Side-chain replacements in a nanobody modelled against a Trm112 family protein

The starting design was a nanobody that sat against a Trm112 family protein from a Planctomycetota bacterium, mainly through CDR2 and CDR3. All structures and binding outcomes here were computed, not measured. Residues are numbered sequentially along each chain, without an antibody numbering scheme.

Target sequence: MVEPGDRNPPGGVPELVCPKTHLPLEPVSGELLERLRGLQERGELTTIEGRALDSPLSGAWVRIDGALLYPVIDGIARMVIEDAIALEGEGPAAGE

Starting nanobody: QVQLQESGGGLVQAGSSLRLACAATGSNFSLYNIGWYRQAPGKQRGMVAIISSSGRTSYADSVKGRFTISRDNAKNTVYLQMNSLKPEDTATYYCHARNVYAIGSSGDSPSYWGQGTQVTVSS

Structure prediction before any mutation:
């Protein structure tokens, strides 16, 4: 039994949840992963605590509200809040 | 980017049903994760239900079994069917959309809110 971050389960994606909020997570698509890797290469992808990841992303899990990502490094999902990456860009709606 | 318009709110008696709709204009609606949030006077805005671009759903505990979120990508609309309404459901209900595929250069993805629709449930 292997798999970090889980993969291809029959009938759907494994059910990971945010350790803080218990909201469901979904795996990041290849297109989004490539964009995240580009940000990482430019030093623009940091964890909630402001730390850069120490190895290239091999995947990520996004929370269903789209606000947090949990990275997968070397095939292993880092499911701790300190390693999460915030995607919160307040669009114009909240402050409009 | 998208613009969101909620509708379907109103004043109803406890036990009644309402169906809220969040209509979106703009591109790429099918890529957005869409949620309903609510805020009563004096309270913080809280999540009610979310539906992802892939159709996966999540609900606040206080509404599970009574509310159902669904989406119709052909009509660019997300619905919240609210059954067995209680006075505690009284709030302004807001639609929220976020496209995680539109990550900007600072690592943020933009999100958008509607202007809200009032739901009032009398006892």
């Amino acid at each position: 039994m292997v798999e970090p971050g889980d993969r291809n389960p029959p009938g759907g994606v494994p059910e990971l949840v945010c350790p803080k909020t218990h909201l469901p997570l979904e795996p990041v698509s290849g297109e989004l992963l490539e964009r995240l890797r580009g940000l990482q290469e430019r030093g623009e992808l940091t964890t909630i605590e402001g730390r850069a990841l120490d190895s290239p992303l091999s995947g990520a899990w996004v929370r269903i509200d789209g606000a947090l990502l949990y990275p997968v490094i070397d095939g292993i999902a880092r499911m701790v809040i300190e390693d999460a990456i915030a995607l919160e860009g307040e669009g114009p709606a909240a402050g409009e | 980017q998208v613009q969101l318009q909620e509708s379907g709110g109103g004043l109803v008696q406890a036990g009644s049903s309402l169906r809220l709709a969040c209509a979106a204009t703009g591109s790429n609606f099918s890529l957005y994760n869409i949620g309903w949030y609510r805020q009563a006077p004096g309270k913080q805005r809280g999540m009610v239900a979310i539906i992802s671009s892939s159709g996966r759903t999540s609900y606040a505990d206080s509404v599970k079994g009574r509310f159902t979120i669904s989406r119709d990508n052909a009509k660019n609309t997300v619905y919240l069917q609210m059954n067995s309404l209680k006075p505690e459901d009284t709030a302004t209900y807001y639609c929220h959309a976020r496209n995680v595929y539109a990550i900007g250069s600072s690592g943020d993805s933009p999100s958008y809110w509607g202007q809200g629709t009032q739901v009032t449930v009398s006892s």

CDR2 lay over the target's Pro24, Glu26 and Ile64, and Asn33 of CDR1 hydrogen-bonded to the backbone of that isoleucine. CDR3 reached from the target's helical Leu32, Arg35 and Leu36 to its loop residues Gly66, Ala67 and Leu87. Each mutant was made from, and compared with, the best design so far. Throughout, replaced residues belong to the binder, and the residues they touch belong to the target.

The first mutant carried I103L in CDR3, where isoleucine packed against the target's Leu32 and Leu36. Predicted binding was essentially unchanged, and isoleucine stayed. Leucine met the same residues, as might be expected of an equally hydrophobic isomer.

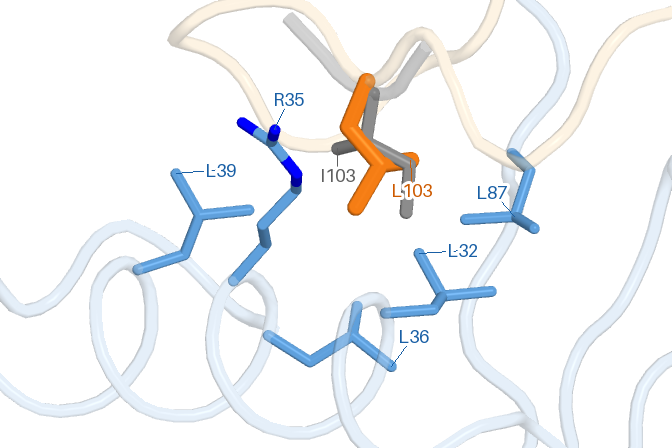
I103L beside target Leu32, Leu36 and Leu39, with the old side chain gray, the new one orange and the target's residues blue. These views use one predicted model apiece and draw its polar contacts as dashes; the text follows the consensus of the predictions, so the two can differ.

D108V replaced a CDR3 aspartate that only grazed Leu87 and Glu88. It brought a predicted gain and became the best design so far. Valine made little more contact, while the binder's Ile103 moved from Leu32 and Leu36 to Arg35. Removing a negative charge beside Glu88 may have relieved repulsion.

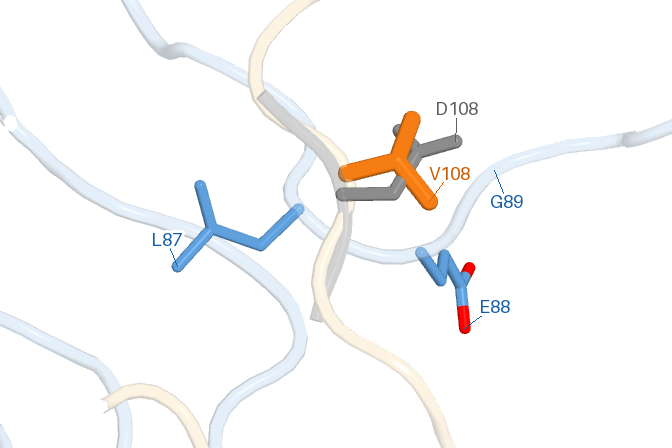
D108V near target Leu87, Glu88 and Gly89.

R56Y was paired with G104R. In CDR2, Arg56 packed on Pro24, Glu26 and Ile64, formed a salt bridge with Glu15 and bonded to the Leu25 backbone; Gly104 skimmed Leu39. The predicted loss was large. The mutant could not be placed reliably, so neither the rigid ring nor the added arginine could be singled out.

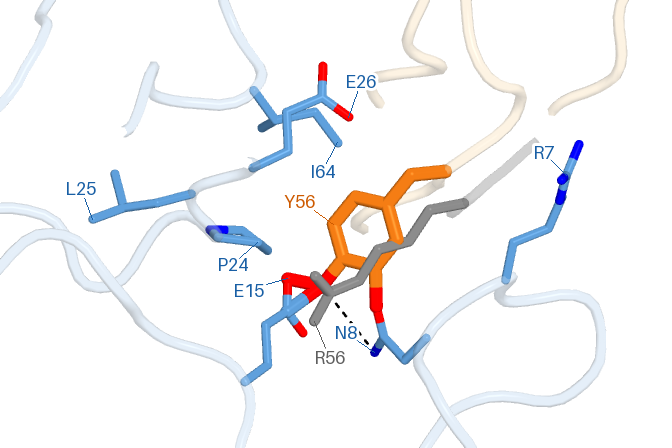
R56Y with target Glu15, Pro24, Glu26 and Ile64.

R56V, R98Q and V108S changed that same arginine, the lightly engaged Val108, and CDR3's Arg98, which lay on Gly66 and Ala67 and formed a salt bridge with Glu88. Together they caused a large predicted loss. Val56 reached only Pro24 and Ile64, Gln98 only Gly66, and Ser108 rested on Glu88. Losing both salt bridges and some packing probably contributed.

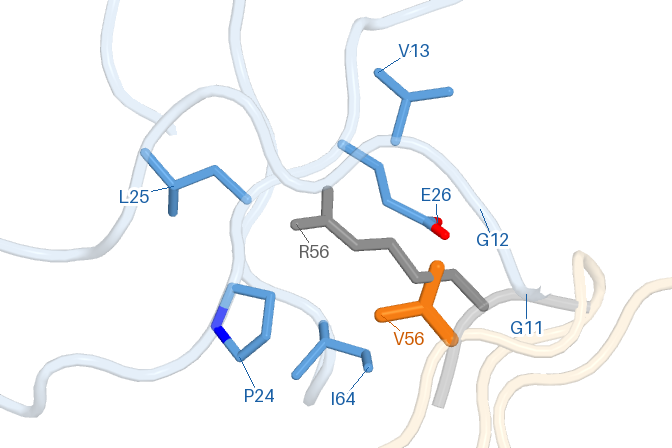
R56V with target Pro24, Glu26 and Ile64.

S58R and G107A enlarged a CDR2 serine lying on Pro24 and Ile64 and a CDR3 glycine brushing Leu39, Glu44, Ala86 and Leu87. This too gave a large predicted loss. Arg58 kept Pro24 but lost Ile64, and Ala107 remained marginal. Either site may have lacked room for a larger residue.

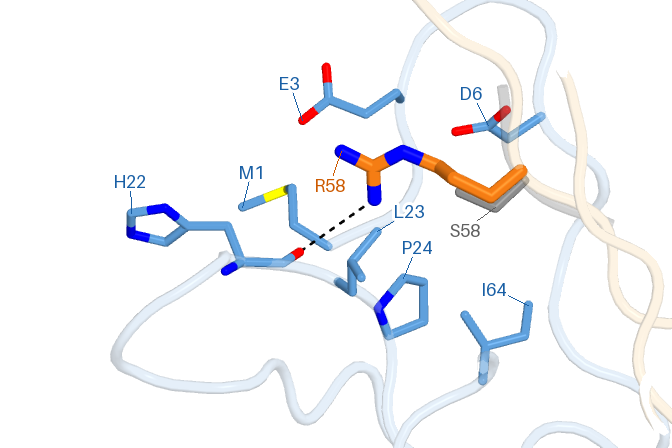
S58R with target Leu23, Pro24 and Ile64.

R56M altered the arginine spanning Glu15 to Ile64, alongside S106G at a serine scarcely touching Glu44. A predicted gain made this the best design so far. Methionine kept the packing on Pro24, Glu26 and Ile64 without the salt bridge, suggesting that a long, flexible chain could serve without a charge. Gly106 formed a backbone hydrogen bond to Glu44. Either replacement could have supplied the gain.

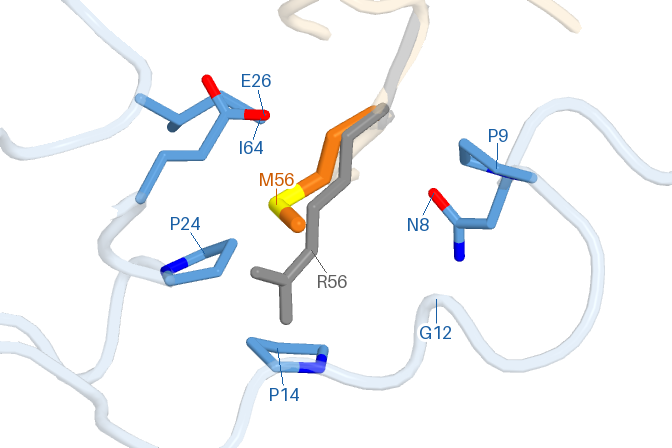
R56M with target Pro24, Glu26 and Ile64, the old binder laid onto the new pose.

G106S restored serine at the position bonded to Glu44, while S111Q changed a residue without steady target contact. The result was a predicted loss. Ser106 lacked the backbone bond and Gln111 only brushed Pro92, so the missing bond was the likelier cause, though it was not isolated.

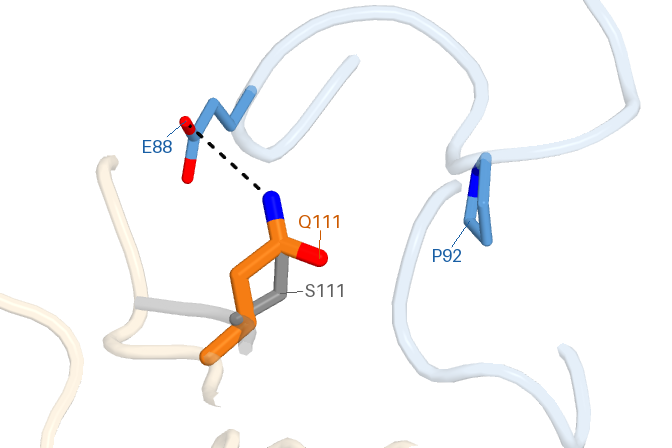
S111Q near target Glu88 and Pro92.

T57I replaced a CDR2 threonine at the fringe of Pro24 and Ile64. The prediction hardly moved, and the replacement was set aside. Isoleucine merely grazed Ile64, apparently too peripheral to matter, and a backbone bond to Arg35 passed from the binder's Tyr101 to its Ile103.

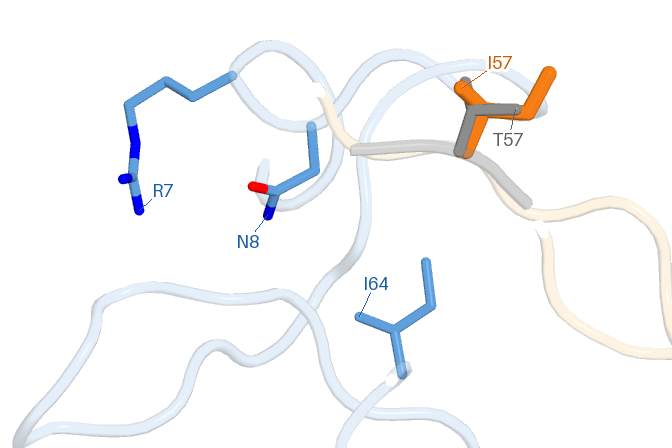
T57I near target Arg7, Asn8 and Ile64.

Another mutant combined I50E, S58L and S105D. Ile50 packed on Ile64 and Asp65, Ser58 on Pro24 and Ile64, and Ser105 hydrogen-bonded to Glu44. A large predicted loss followed, with no dependable pose. New negative charges beside Asp65 and Glu44 could have been repelled, and leucine might have crowded position 58.

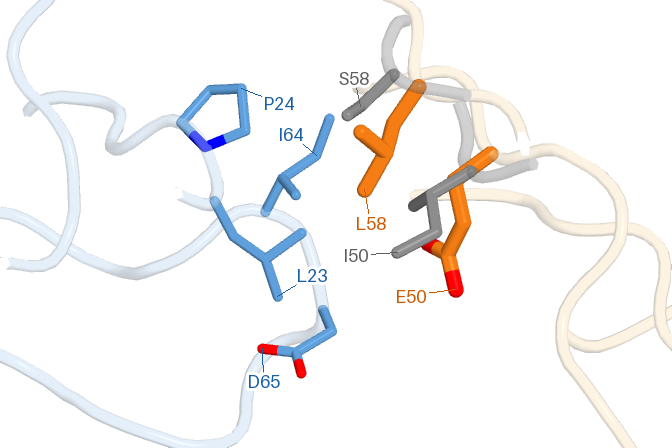
S58L and I50E with target Pro24, Ile64 and Asp65.

The peripheral T57I returned with Y101L and S109A. Tyr101 packed on Leu32 and bonded to Ser29 and, through its backbone, Arg35; Ser109 made hydrogen bonds with the Leu87 backbone. The combination yielded a predicted gain and became the best design so far. Leu101 packed along Glu31, Leu32 and Arg35, keeping its backbone bond, and Ala109 kept the backbone-to-backbone bond with Leu87. Ile57 met Gly5, and the binder's Val100 gained Val62. Since T57I alone had been neutral, the CDR3 replacements probably mattered more, perhaps through a closer fit to the helix.

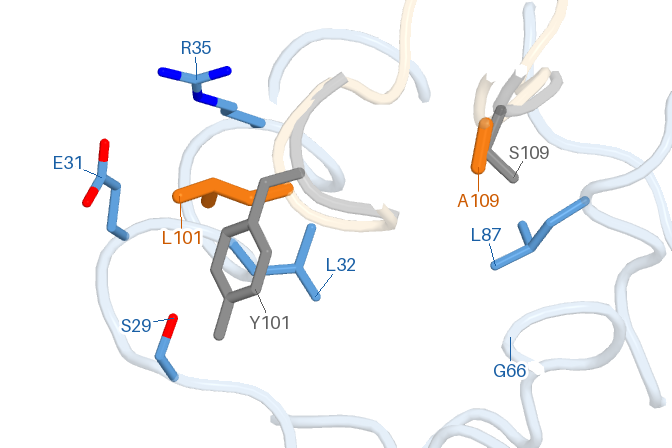
Y101L and S109A with target Glu31, Leu32, Arg35 and Leu87.

I103M lengthened a side chain that now rested on Leu39. It produced a predicted loss. Methionine reached Leu36, Leu39 and Leu87 and bonded to Arg35 through its backbone, but the binder's Leu101 stopped packing on Arg35. The added contacts may have come at that neighbour's expense.

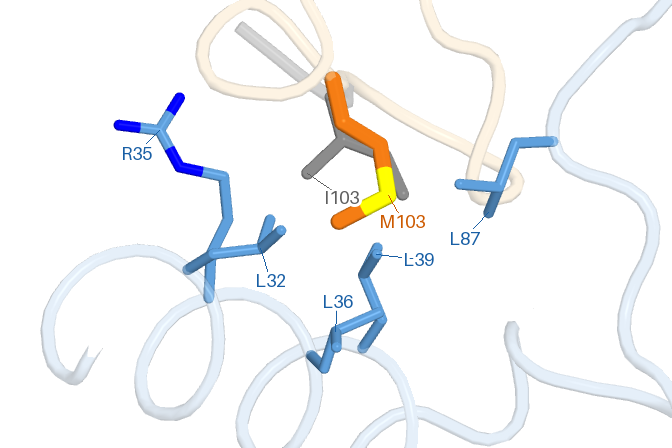
I103M among target Arg35, Leu36, Leu39 and Leu87.

I57A shortened the residue touching Gly5, and G107S changed the glycine loosely adjoining Glu44, Leu45 and their neighbours. The pair registered a predicted loss. Ala57 only skimmed Ile64. Ser107 bonded to the Glu44 backbone, but Gly106 lost its own bond to Glu44, possibly a poor exchange.

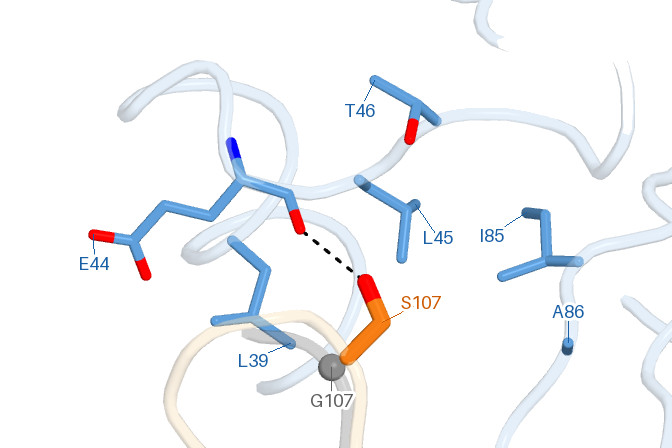
G107S with target Leu39, Glu44 and Leu45.

V100L enlarged a valine seated on Leu32, Val62 and Gly66, while V108D restored aspartate where valine now packed on Glu88. The outcome was a predicted loss. Leu100 kept the same partners, but Asp108 made only glancing contact, and the binder's Arg98 and Leu101 lost packing on Ala67 and Arg35, respectively. Renewed repulsion from Glu88 would fit the earlier D108V result, although leucine may have contributed.

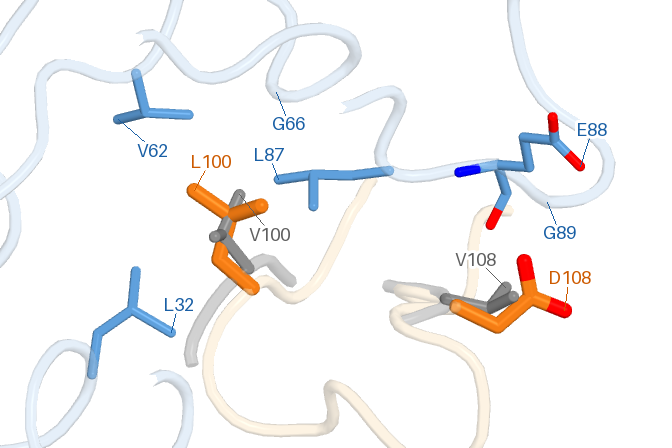
V100L and V108D with target Leu32, Val62, Gly66 and Glu88.

G106R put a long side chain on the glycine bonded to Glu44. There was no clear predicted gain or loss, and glycine was retained. Arginine preserved the backbone bond, suggesting that this bond mattered more than glycine itself.

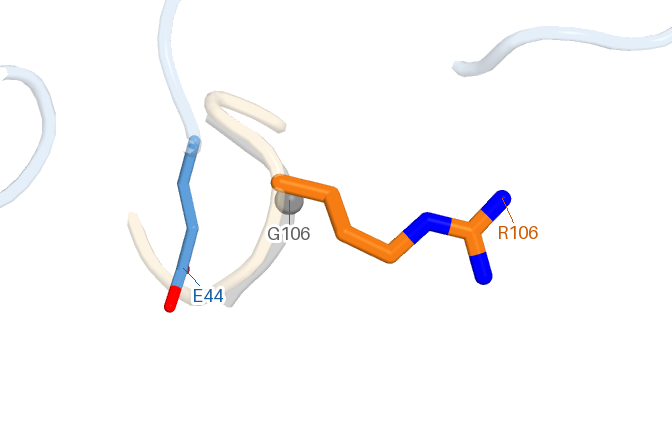
G106R beside target Glu44.

A109G removed the methyl group from the residue paired with the Leu87 backbone. This small replacement caused a large predicted loss. Gly109 had no steady contact, the pose shifted, and the binder's Val100 left Leu32 and Gly66. Glycine's flexibility probably loosened a backbone arrangement that both serine and alanine had supported.

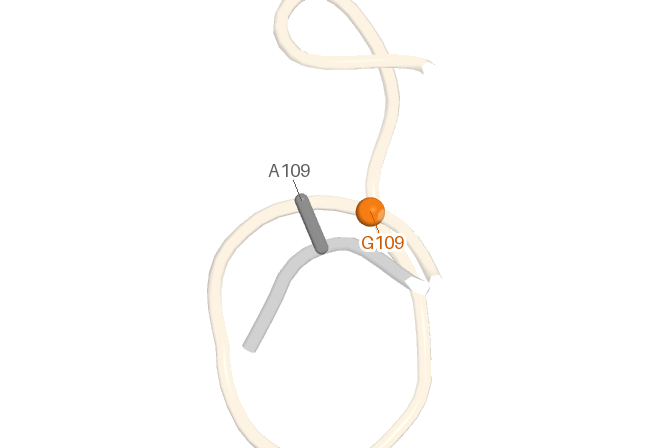
A109G, with the old binder laid onto the new pose and no target residue close enough to be drawn.

R98H was combined with G106N. Arg98 bonded to the Asp65 backbone, packed on Gly66 and Ala67 and paired with Glu88, while Gly106 held Glu44. Again the predicted loss was large. His98 contacted Asp65 and Gly66 but made no salt bridge, Asn106 lost the Glu44 bond, and Leu101 slipped off Glu31 and Arg35 as the pose moved. A new bond from Ser111 to Glu88 apparently could not compensate.

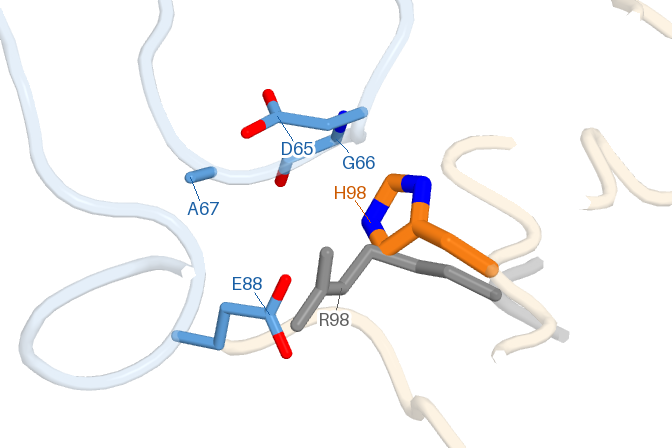
R98H with target Asp65, Gly66, Ala67 and Glu88.

N33S and S105P changed residues hydrogen-bonded to the Ile64 backbone and to Glu44, respectively. Predicted binding held level, and neither was kept. Although the pose shifted, Ser33 maintained its bond. Pro105 only brushed Glu44, suggesting that this position's bond was dispensable.

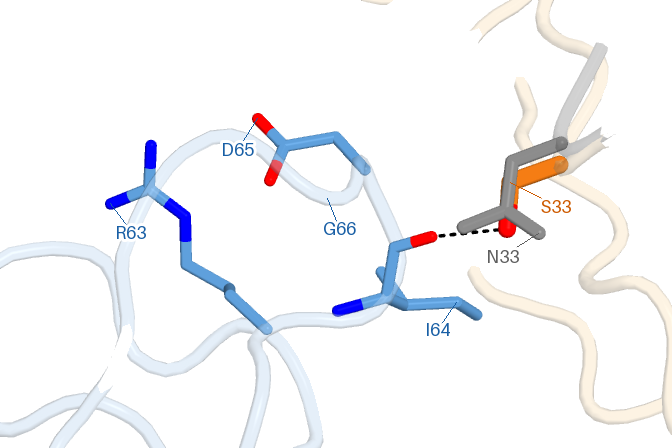
N33S with target Arg63, Ile64 and Asp65.

I51V and S52Y altered adjacent CDR2 residues: Ile51 had no steady target contact, and Ser52 bonded to Glu26. They incurred a large predicted loss and left the pose uncertain. Tyrosine was plausibly too bulky for the serine's site, though an effect of valine could not be excluded.

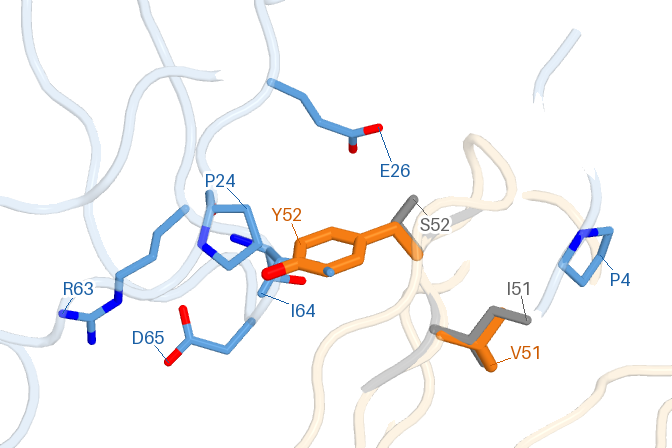
S52Y and I51V near target Pro24, Glu26 and Ile64, the mutant laid onto the earlier design's pose.

S54K replaced the other serine bonded to Glu26. The prediction was little changed, and serine remained. Lysine bonded to the Pro27 backbone instead, perhaps trading one polar contact for an equivalent one.

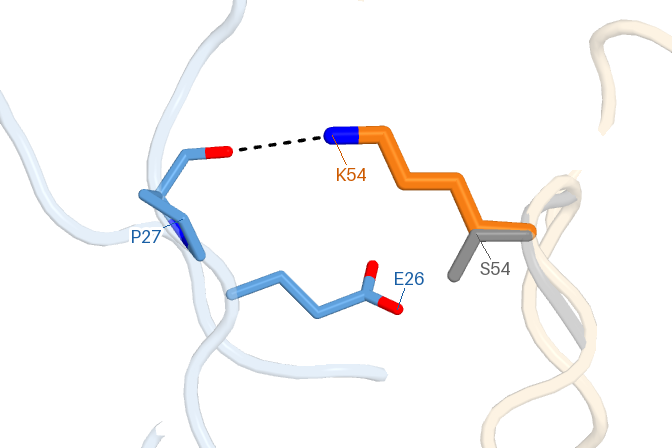
S54K with target Glu26 and Pro27.

The best design overall carried R56M, T57I, Y101L, S106G, D108V and S109A. It showed a large predicted gain over the start, with a confidently modelled interface.

Final nanobody: QVQLQESGGGLVQAGSSLRLACAATGSNFSLYNIGWYRQAPGKQRGMVAIISSSGMISYADSVKGRFTISRDNAKNTVYLQMNSLKPEDTATYYCHARNVLAIGSGGVAPSYWGQGTQVTVSS

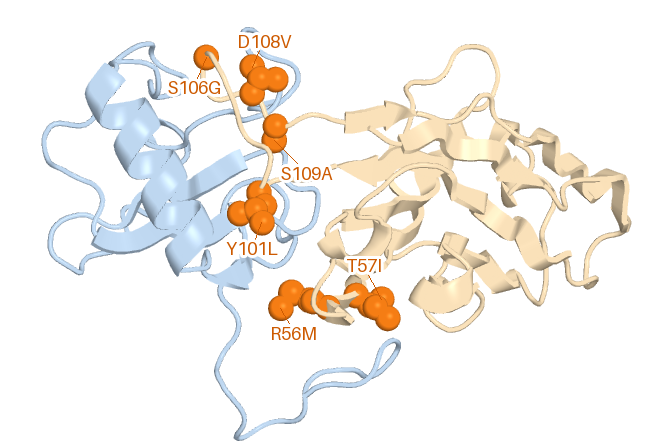
The whole final complex, with the target pale blue, the binder pale orange and side chains that differ from the start as orange spheres.

Against the target's Pro24, Glu26 and Ile64, the predictions favored hydrophobic Ile50, flexible Met56 and small serines at binder positions 52 and 58. Along the target's helix from Glu31 to Leu39, they favored branched aliphatic residues at binder positions 100, 101 and 103. The best designs also kept Arg98 reaching the target's Glu88, an uncharged valine at 108, and backbone bonds from position 106 to Glu44 and from 109 to Leu87. Binder positions 33, 54, 57 and 105 tolerated some variation.

The clearest things to avoid were glycine at 109, methionine at 103 and aspartate at 108. With less certainty, because those replacements came in combinations, the predictions also disfavored bulk at 52 and 58, side chains at 107, shortening Arg98, and new negative charges facing the target's Asp65 or Glu44.